Engineer: The target is a toxin from Syntrophomonadaceae, or possibly one domain of it: MADGEVRPRSEVISYLQDIHAKLMLDKINNLIIWPRADRKNERCMEELGLRHNDVADILQSLDEKHYHETVPDFDFPGERLWVFLYQYYEHVLYIKIKLRARVICVSFHGNEYED

The starting antibody Fv is: VH: QVQLPESGPRLVKPSETLSLTCSVSGESVSNPFHIWTWIRQHPGKGLEWIGNIDHDRSKLYSPSLKTRLTISIDTSKNQFYLRLNSATAADTAVYYCARMSSDGGIDDLSYLSMAVWGQGTTVTVSS VL: DIVMTQSPLSLPVTPGEPASISCRSSQSLVGVNDNTRLDWYLQKPGQSPQLLIYLVSNRASGVPDRFSGSGSGTYFTLKISRVEAEDVGVYYCMQDVGENYTFGQGTKVEIK

The two are predicted to dock like this:
């Protein structure tokens, strides 16, 4: 991505701590997995046998070693999306999140897509 | 208020392409919270979903129609479209466009439903 | 595909009395987000469908509280506590779990 950037390690750690704190409070109500017209996040979950709380657990396990880049959110100018790559068995998952009142998981699918 | 008038030819000949337009007013088709949908209703029958599109042009098509079906979006005209190739009499129906949405904005996107519907347009496929 | 079966298909009612419509799915409607993905729509005579209830039991904006939904797993019920003349029309349940959306056959509610 030509418009992505890598943020300092301390900023990534701090951001993840805020994500984890939200999910610690309430996995169910503090995580939104973005619905898409093609349902690709939902399809990935179905293919891997993952449920909502499993996604929350994966997000809880993210640390700075999974961090890939930070990109602008073109739908919401001034906001940013934080991209992580996560090994799940033989799959590399492309995970794109941001924090608002809740954790918003915009992308949760195989890494073969270019976003 | 959001409105979704459908338009296009009311009569289509067999083997020709059925083409419809949904003209969205009261909001942008680029709204990232919403998914745009086509549904049809055959004479005297129930509802059948056709397909979805969003502003990123990701799509989902009904398996029974997908080999003949194209849904597209034009953000500059604030419209989305239905094309169904090789029309037959079985495609005679009232066609609706609809918006999938929820009440809660970005913080409440857990589930979207067909919350806003157009008035419908009748298409007859007849030789 | 998930088959949605409604009962009854025709429901004559007397205004002021309760009405009940059932919807059965061929498989569980619990989605990967752990919600039960069953909606109800009403199509009044000569009108487009309108969303009535989403996620089993949540009334859509503007829907009177005489409408209620319940159920779990594969069996769901829409109830009207006191039918009014404006409630006539065809009621559809719909699932949003499978690869495609499917509707029940419809239940036609009409005044006796």

Analyst: All structures and effects here are model predictions, and none has been checked by experiment.

Engineer: Numbering sequentially along each chain, what comes of heavy-chain P32Q and L60Y with light-chain G31R?

Analyst: This candidate is predicted to bind far worse, so the starting design remains the incumbent. Originally, heavy-chain P32 rests against target D75 and F76, heavy-chain L60 lies against target R39, and light-chain G31 grazes target R51. The candidate cannot be placed reliably on the target, so its contacts cannot show which replacement is responsible.

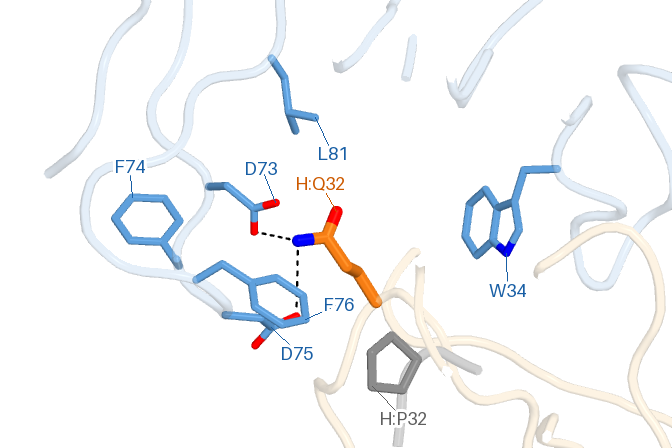
Heavy-chain P32Q near target W34, D75 and F76, with the old side chain gray, the new one orange and target residues blue. The close-ups each come from a single predicted structure, whose polar contacts are dashed; some don't hold up in repeat predictions, and the text doesn't count them.

Engineer: What about heavy-chain D56S, S58Q and L109Y?

Analyst: They are predicted to weaken binding and are dropped. Heavy-chain S56 removes a negative charge near target D75, and heavy-chain Q58 still meets target D38. But the tyrosine in CDR-H3 touches only target W34, where leucine also reaches P35. Hydrogen bonds from heavy-chain D54 to target A37 and heavy-chain D107 to target R102 also disappear. These losses may outweigh any relief from repulsion.

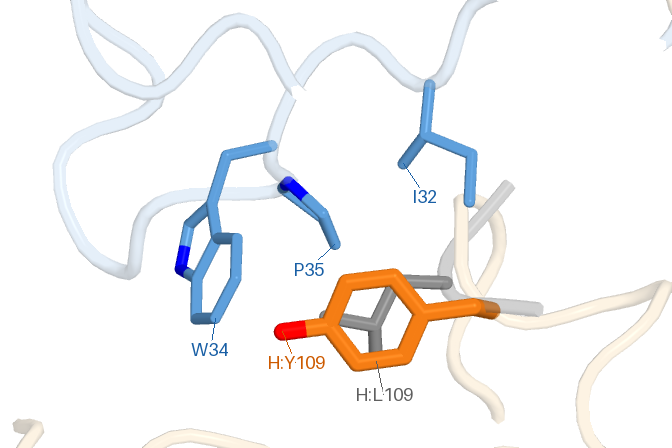
Heavy-chain L109Y beside target I32, W34 and P35.

Engineer: How does heavy-chain D107E fare with light-chain V32F?

Analyst: The pair is predicted to be harmless, but the incumbent stays. Heavy-chain 107 loses its backbone hydrogen bond to target R102. In CDR-L1, phenylalanine keeps valine's contacts with target E42 and M45 and its backbone bond with H52, but loses E46. Light-chain N33 gains a hydrogen bond to target H52, so gains and losses may cancel.

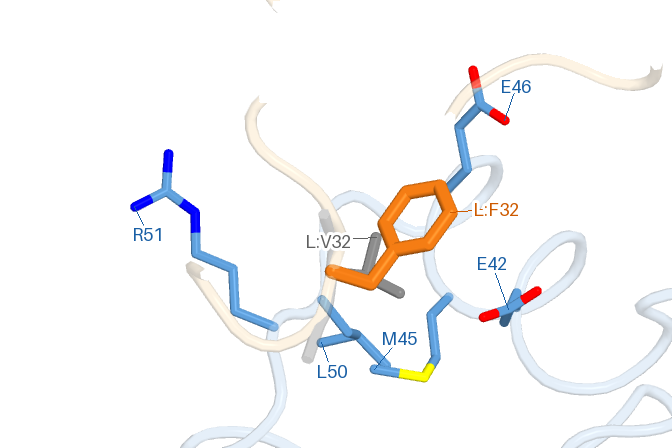
Light-chain V32F beside target E42, M45 and E46.

Engineer: And heavy-chain S110T alone?

Analyst: The predicted effect is neutral, and the incumbent is unchanged. This CDR-H3 serine only brushes target I32. Threonine keeps the hydroxyl and adds a methyl group, but makes just glancing contact with target I32 and R102.

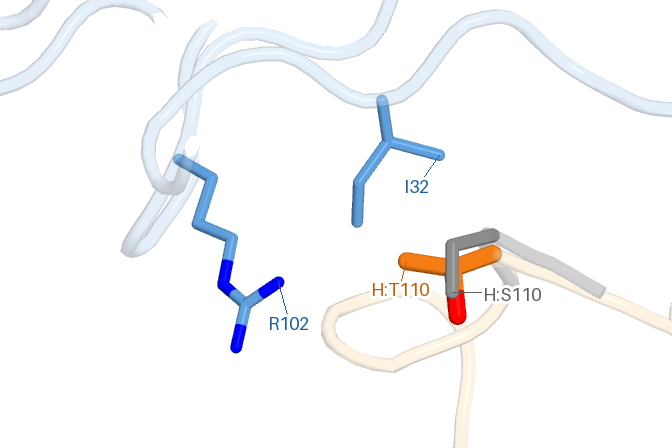
Heavy-chain S110T near target I32 and R102.

Engineer: What does heavy-chain K59T do in CDR-H2?

Analyst: It is predicted to be harmful and is not kept. Lysine skims target A37 and D38, while threonine skims only D38. Losing a positive charge near that aspartate may matter, though such faint contacts explain little.

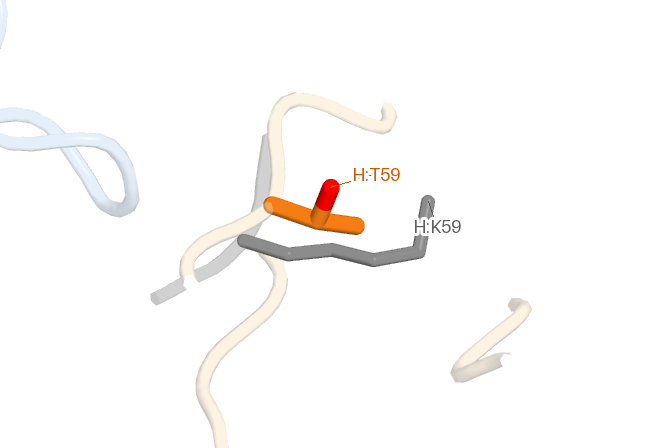
Heavy-chain K59T, with no target residue close enough to draw.

Engineer: What happens with heavy-chain P32R in CDR-H1?

Analyst: The candidate is predicted to bind worse, so proline stays. Arginine forms a salt bridge with target D75 and trades contact with target F76 for W34. Elsewhere, heavy-chain D107 gains a salt bridge to target R100 and light-chain G31 a backbone hydrogen bond to target R51, but heavy-chain H55 loses its hydrogen bond to target D75. Proline's rigidity and fit against the aromatic ring may be worth more than the new pairings.

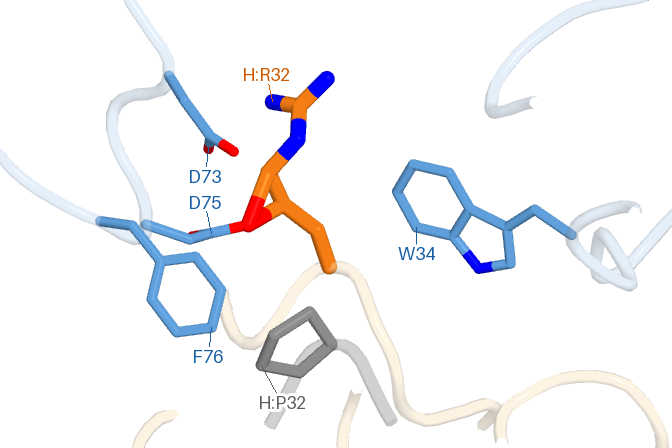
Heavy-chain P32R among target W34, D73, D75 and F76.

Engineer: How about heavy-chain D54W and L60A with light-chain G98S?

Analyst: The predicted effect is strongly negative, and none is retained. In the incumbent, heavy-chain D54 hydrogen-bonds to the backbone of target A37, while heavy-chain L60 and the backbone of light-chain G98 hold target R39. Tryptophan could crowd the first site and alanine leave a gap at the second, but the candidate has no dependable placement to confirm either idea.

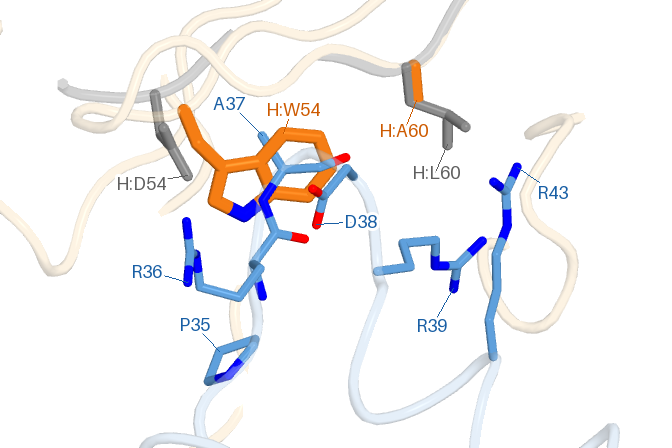
Heavy-chain D54W and L60A, laid onto the earlier design's pose, near target A37, D38 and R39.

Engineer: And heavy-chain N52F by itself?

Analyst: It is predicted to weaken binding greatly, so asparagine stays. This CDR-H2 position goes from grazing target A37 to resting against it, and heavy-chain D56 no longer sits near the like charge of target D75. Both look favorable, so the contacts do not explain the result. Perhaps the ring is too bulky for its surroundings.

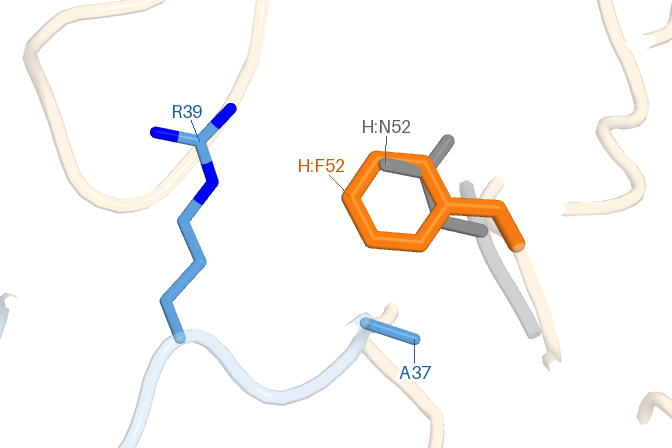
Heavy-chain N52F near target A37 and R39.

Engineer: What follows from heavy-chain D107V with light-chain D96S and E99S?

Analyst: Predicted binding is about the same, and the incumbent stands. The CDR-L3 serines give up salt bridges to target R39 and R43, valine loses the backbone bond to target R102, and heavy-chain L109 leaves target W34. New hydrogen bonds may compensate: heavy-chain S110 reaches the backbone of target I33, and the backbone of light-chain V97 reaches target R39.

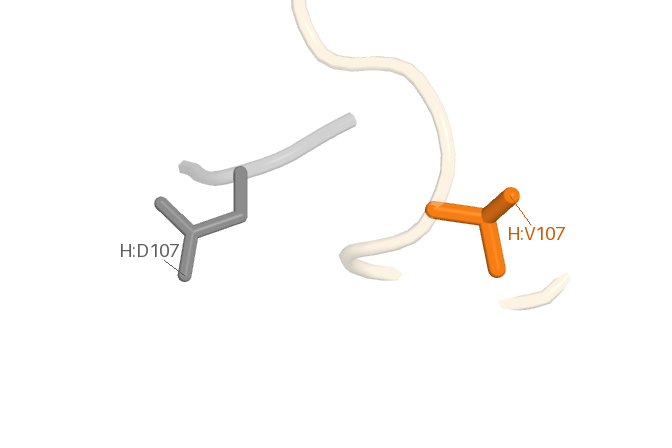
Heavy-chain D107V, with the old binder laid onto the new pose and no target residue close enough to draw.

Engineer: What of heavy-chain S58D with light-chain V32E and G98L?

Analyst: Together they are predicted to be harmful and are discarded. Heavy-chain D58 gains salt bridges with target R36 and K40, but lies against the negative target D38. Light-chain E32 loses contact with target E42 and brings its charge near E46. Light-chain L98 touches both glutamates but lacks glycine's backbone bond to target R39. Placing acids beside acids plausibly costs something, though no replacement is isolated.

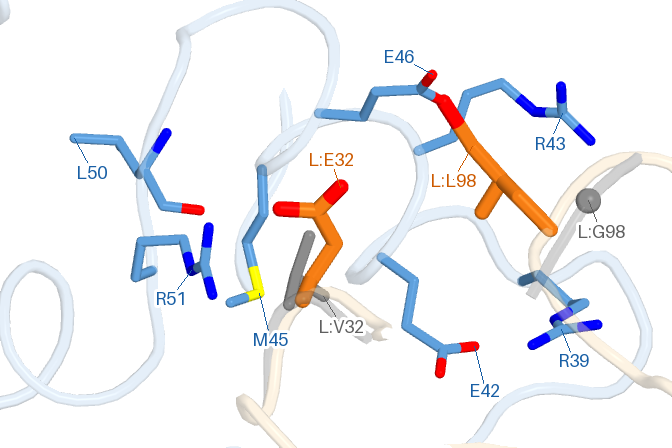
Light-chain V32E and G98L near target R39, E42, M45 and E46.

Engineer: What if heavy-chain D107E and S110T are combined?

Analyst: The pair is predicted to strengthen binding, and this candidate becomes the incumbent. Glutamate exchanges the backbone bond to target R102 for light contact with target I32, R100, A101 and R102, while threonine has no lasting contact. A longer acid may better approach those arginines, but the contacts do not clearly explain the gain. Each replacement appears earlier in a neutral candidate, so their effect may depend on context.

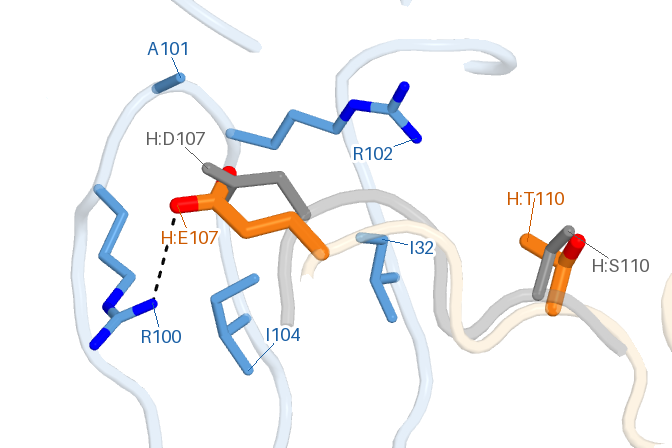
Heavy-chain D107E and S110T near target I32, R100 and R102.

Engineer: From there, what do heavy-chain L109G and light-chain D34S do?

Analyst: The candidate is predicted to bind much worse and is set aside. In the incumbent, heavy-chain L109 covers target I32, W34 and P35, and light-chain D34 forms a salt bridge with target R51. The replacements remove both a hydrophobic side chain and a complementary charge. No reliable complex emerges, and either loss could contribute.

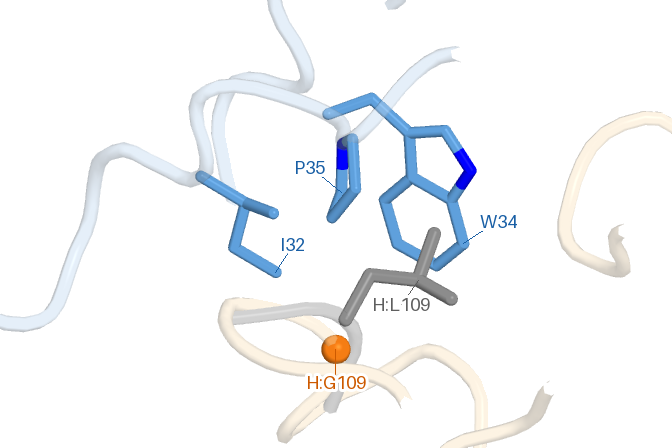
Heavy-chain L109G beside target I32, W34 and P35.

Engineer: How does heavy-chain K59T behave on this incumbent?

Analyst: Its predicted effect is again negative, so lysine stays. The faint contact with target A37 goes, and heavy-chain S58 loses a hydrogen bond to the backbone of target D38. Lysine may help position its loop.

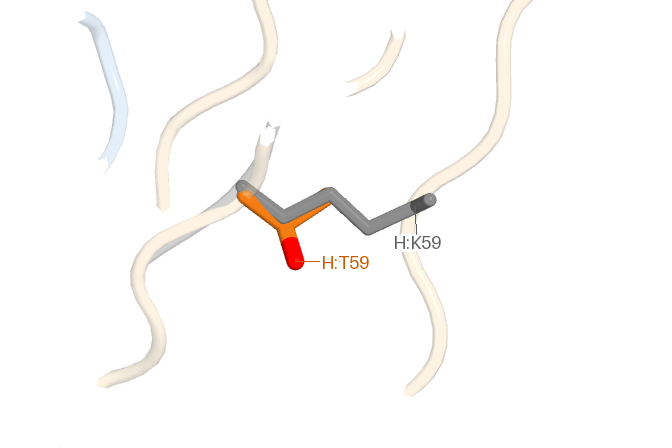
Heavy-chain K59T, with no target residue within drawing range.

Engineer: And heavy-chain L60F?

Analyst: It is predicted to be very harmful and is not adopted. Phenylalanine touches target D38 as well as R39, but heavy-chain D54 loses its bond to target A37, heavy-chain L109 leaves target I32, and light-chain E99 loses its salt bridge to target R43. Such scattered losses suggest that the ring shifts the overall fit.

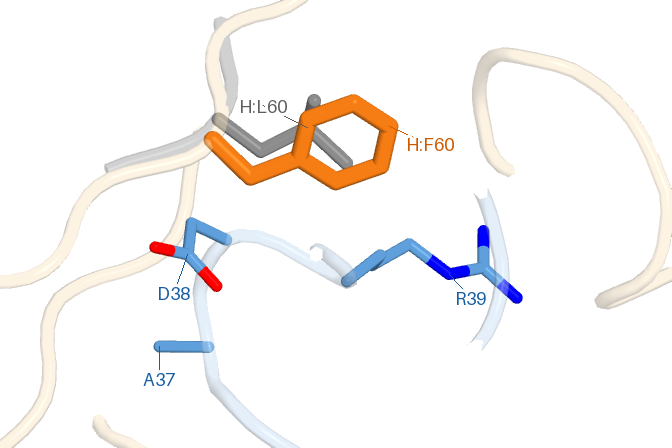
Heavy-chain L60F beside target A37, D38 and R39.

Engineer: What about light-chain V32L, G98D and E99D?

Analyst: The set is predicted to be helpful, and all three enter the incumbent. Leucine preserves contact with target E42, M45 and E46 and the backbone bond with H52. Light-chain D99 pairs with both target R39 and R43, where glutamate reaches only R43. Heavy-chain P32 also gains contact with target W34, and light-chain N33 with target H52.

In exchange, light-chain 98 loses its backbone bond to target R39, and salt bridges go between light-chain R37 and target E42 and between light-chain D96 and target R39. Fuller hydrophobic contact and an acid shared by two arginines may outweigh this, but the credit belongs to the set.

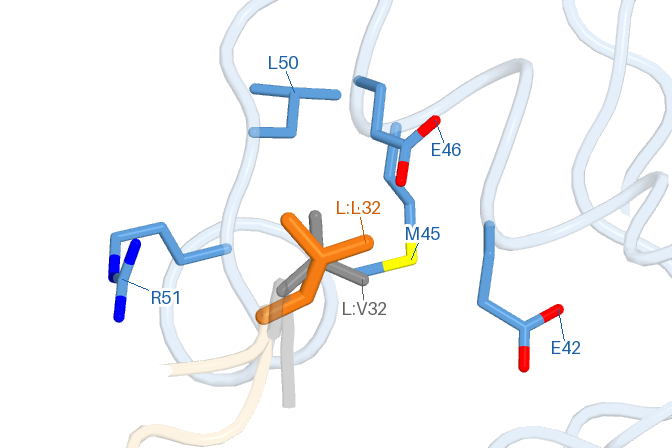
Light-chain V32L beside target E42, M45 and E46.

Engineer: What happens when heavy-chain K59T accompanies light-chain R37N?

Analyst: They are predicted to weaken binding, and the incumbent holds. Light-chain 37 has no stable target contact before or after, and heavy-chain 59 still skims target A37 and D38. Heavy-chain S58 loses a hydrogen bond to the backbone of target A37. That fits a supporting role for lysine, although the light-chain replacement may contribute.

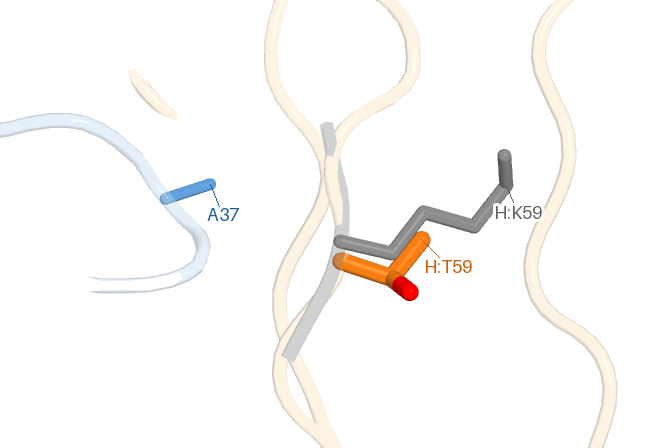
Heavy-chain K59T near target A37.

Engineer: And heavy-chain S102G in CDR-H3?

Analyst: The predicted effect is positive, and the replacement is kept. Neither serine nor glycine touches the target consistently, so contacts offer no explanation. Glycine may let the loop adopt a more suitable backbone shape.

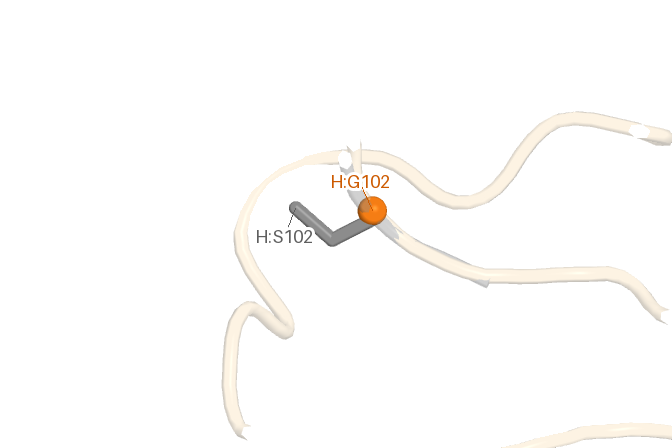
Heavy-chain S102G, with no target residue near enough to show.

Engineer: Which design is best overall?

Analyst: This last incumbent, which is predicted to bind far better than the start and has a confidently modelled interface. It carries heavy-chain S102G, D107E and S110T with light-chain V32L, G98D and E99D: VH: QVQLPESGPRLVKPSETLSLTCSVSGESVSNPFHIWTWIRQHPGKGLEWIGNIDHDRSKLYSPSLKTRLTISIDTSKNQFYLRLNSATAADTAVYYCARMSGDGGIEDLTYLSMAVWGQGTTVTVSS VL: DIVMTQSPLSLPVTPGEPASISCRSSQSLVGLNDNTRLDWYLQKPGQSPQLLIYLVSNRASGVPDRFSGSGSGTYFTLKISRVEAEDVGVYYCMQDVDDNYTFGQGTKVEIK

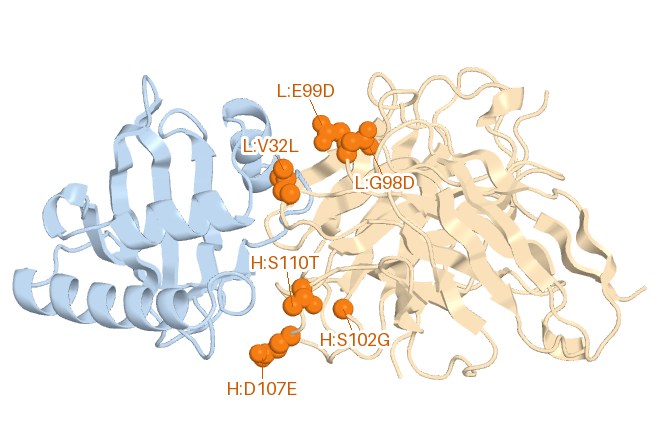
The final complex, with the target pale blue, the binder pale orange and side chains that differ from the start as orange spheres.

Engineer: What does this target want from a binder?

Analyst: The predictions favor hydrophobic cover around target W34: heavy-chain P32 and F33 against target W34 and F76, heavy-chain L109 across target I32, W34 and P35, and heavy-chain L112 on target P35. Along target A37 to R39, they favor compact polar residues at heavy-chain 52, 54 and 58, the latter two bonding to the target backbone, followed by lysine at 59 and leucine at 60. Heavy-chain H55 supplies a hydrogen bond to target D75. Light-chain 32 suits a nonpolar side chain against target M45, with its backbone bonded to target H52.

Acids face the target's arginines in the final model: heavy-chain E107 pairs with target R100, light-chain D34 with target R51, and light-chain D99 with target R39 and R43, though some salt bridges appear replaceable. Heavy-chain G102, and T110 alongside E107, are favored without steady contact of their own.

The predictions argue against phenylalanine at heavy-chain 52 or 60, arginine at heavy-chain 32 and threonine at heavy-chain 59. Less certainly, since those replacements come in groups, they discourage changing heavy-chain L109 or placing acids at heavy-chain 58 and light-chain 32. They favor preserving the existing fit over adding a contact that disturbs it.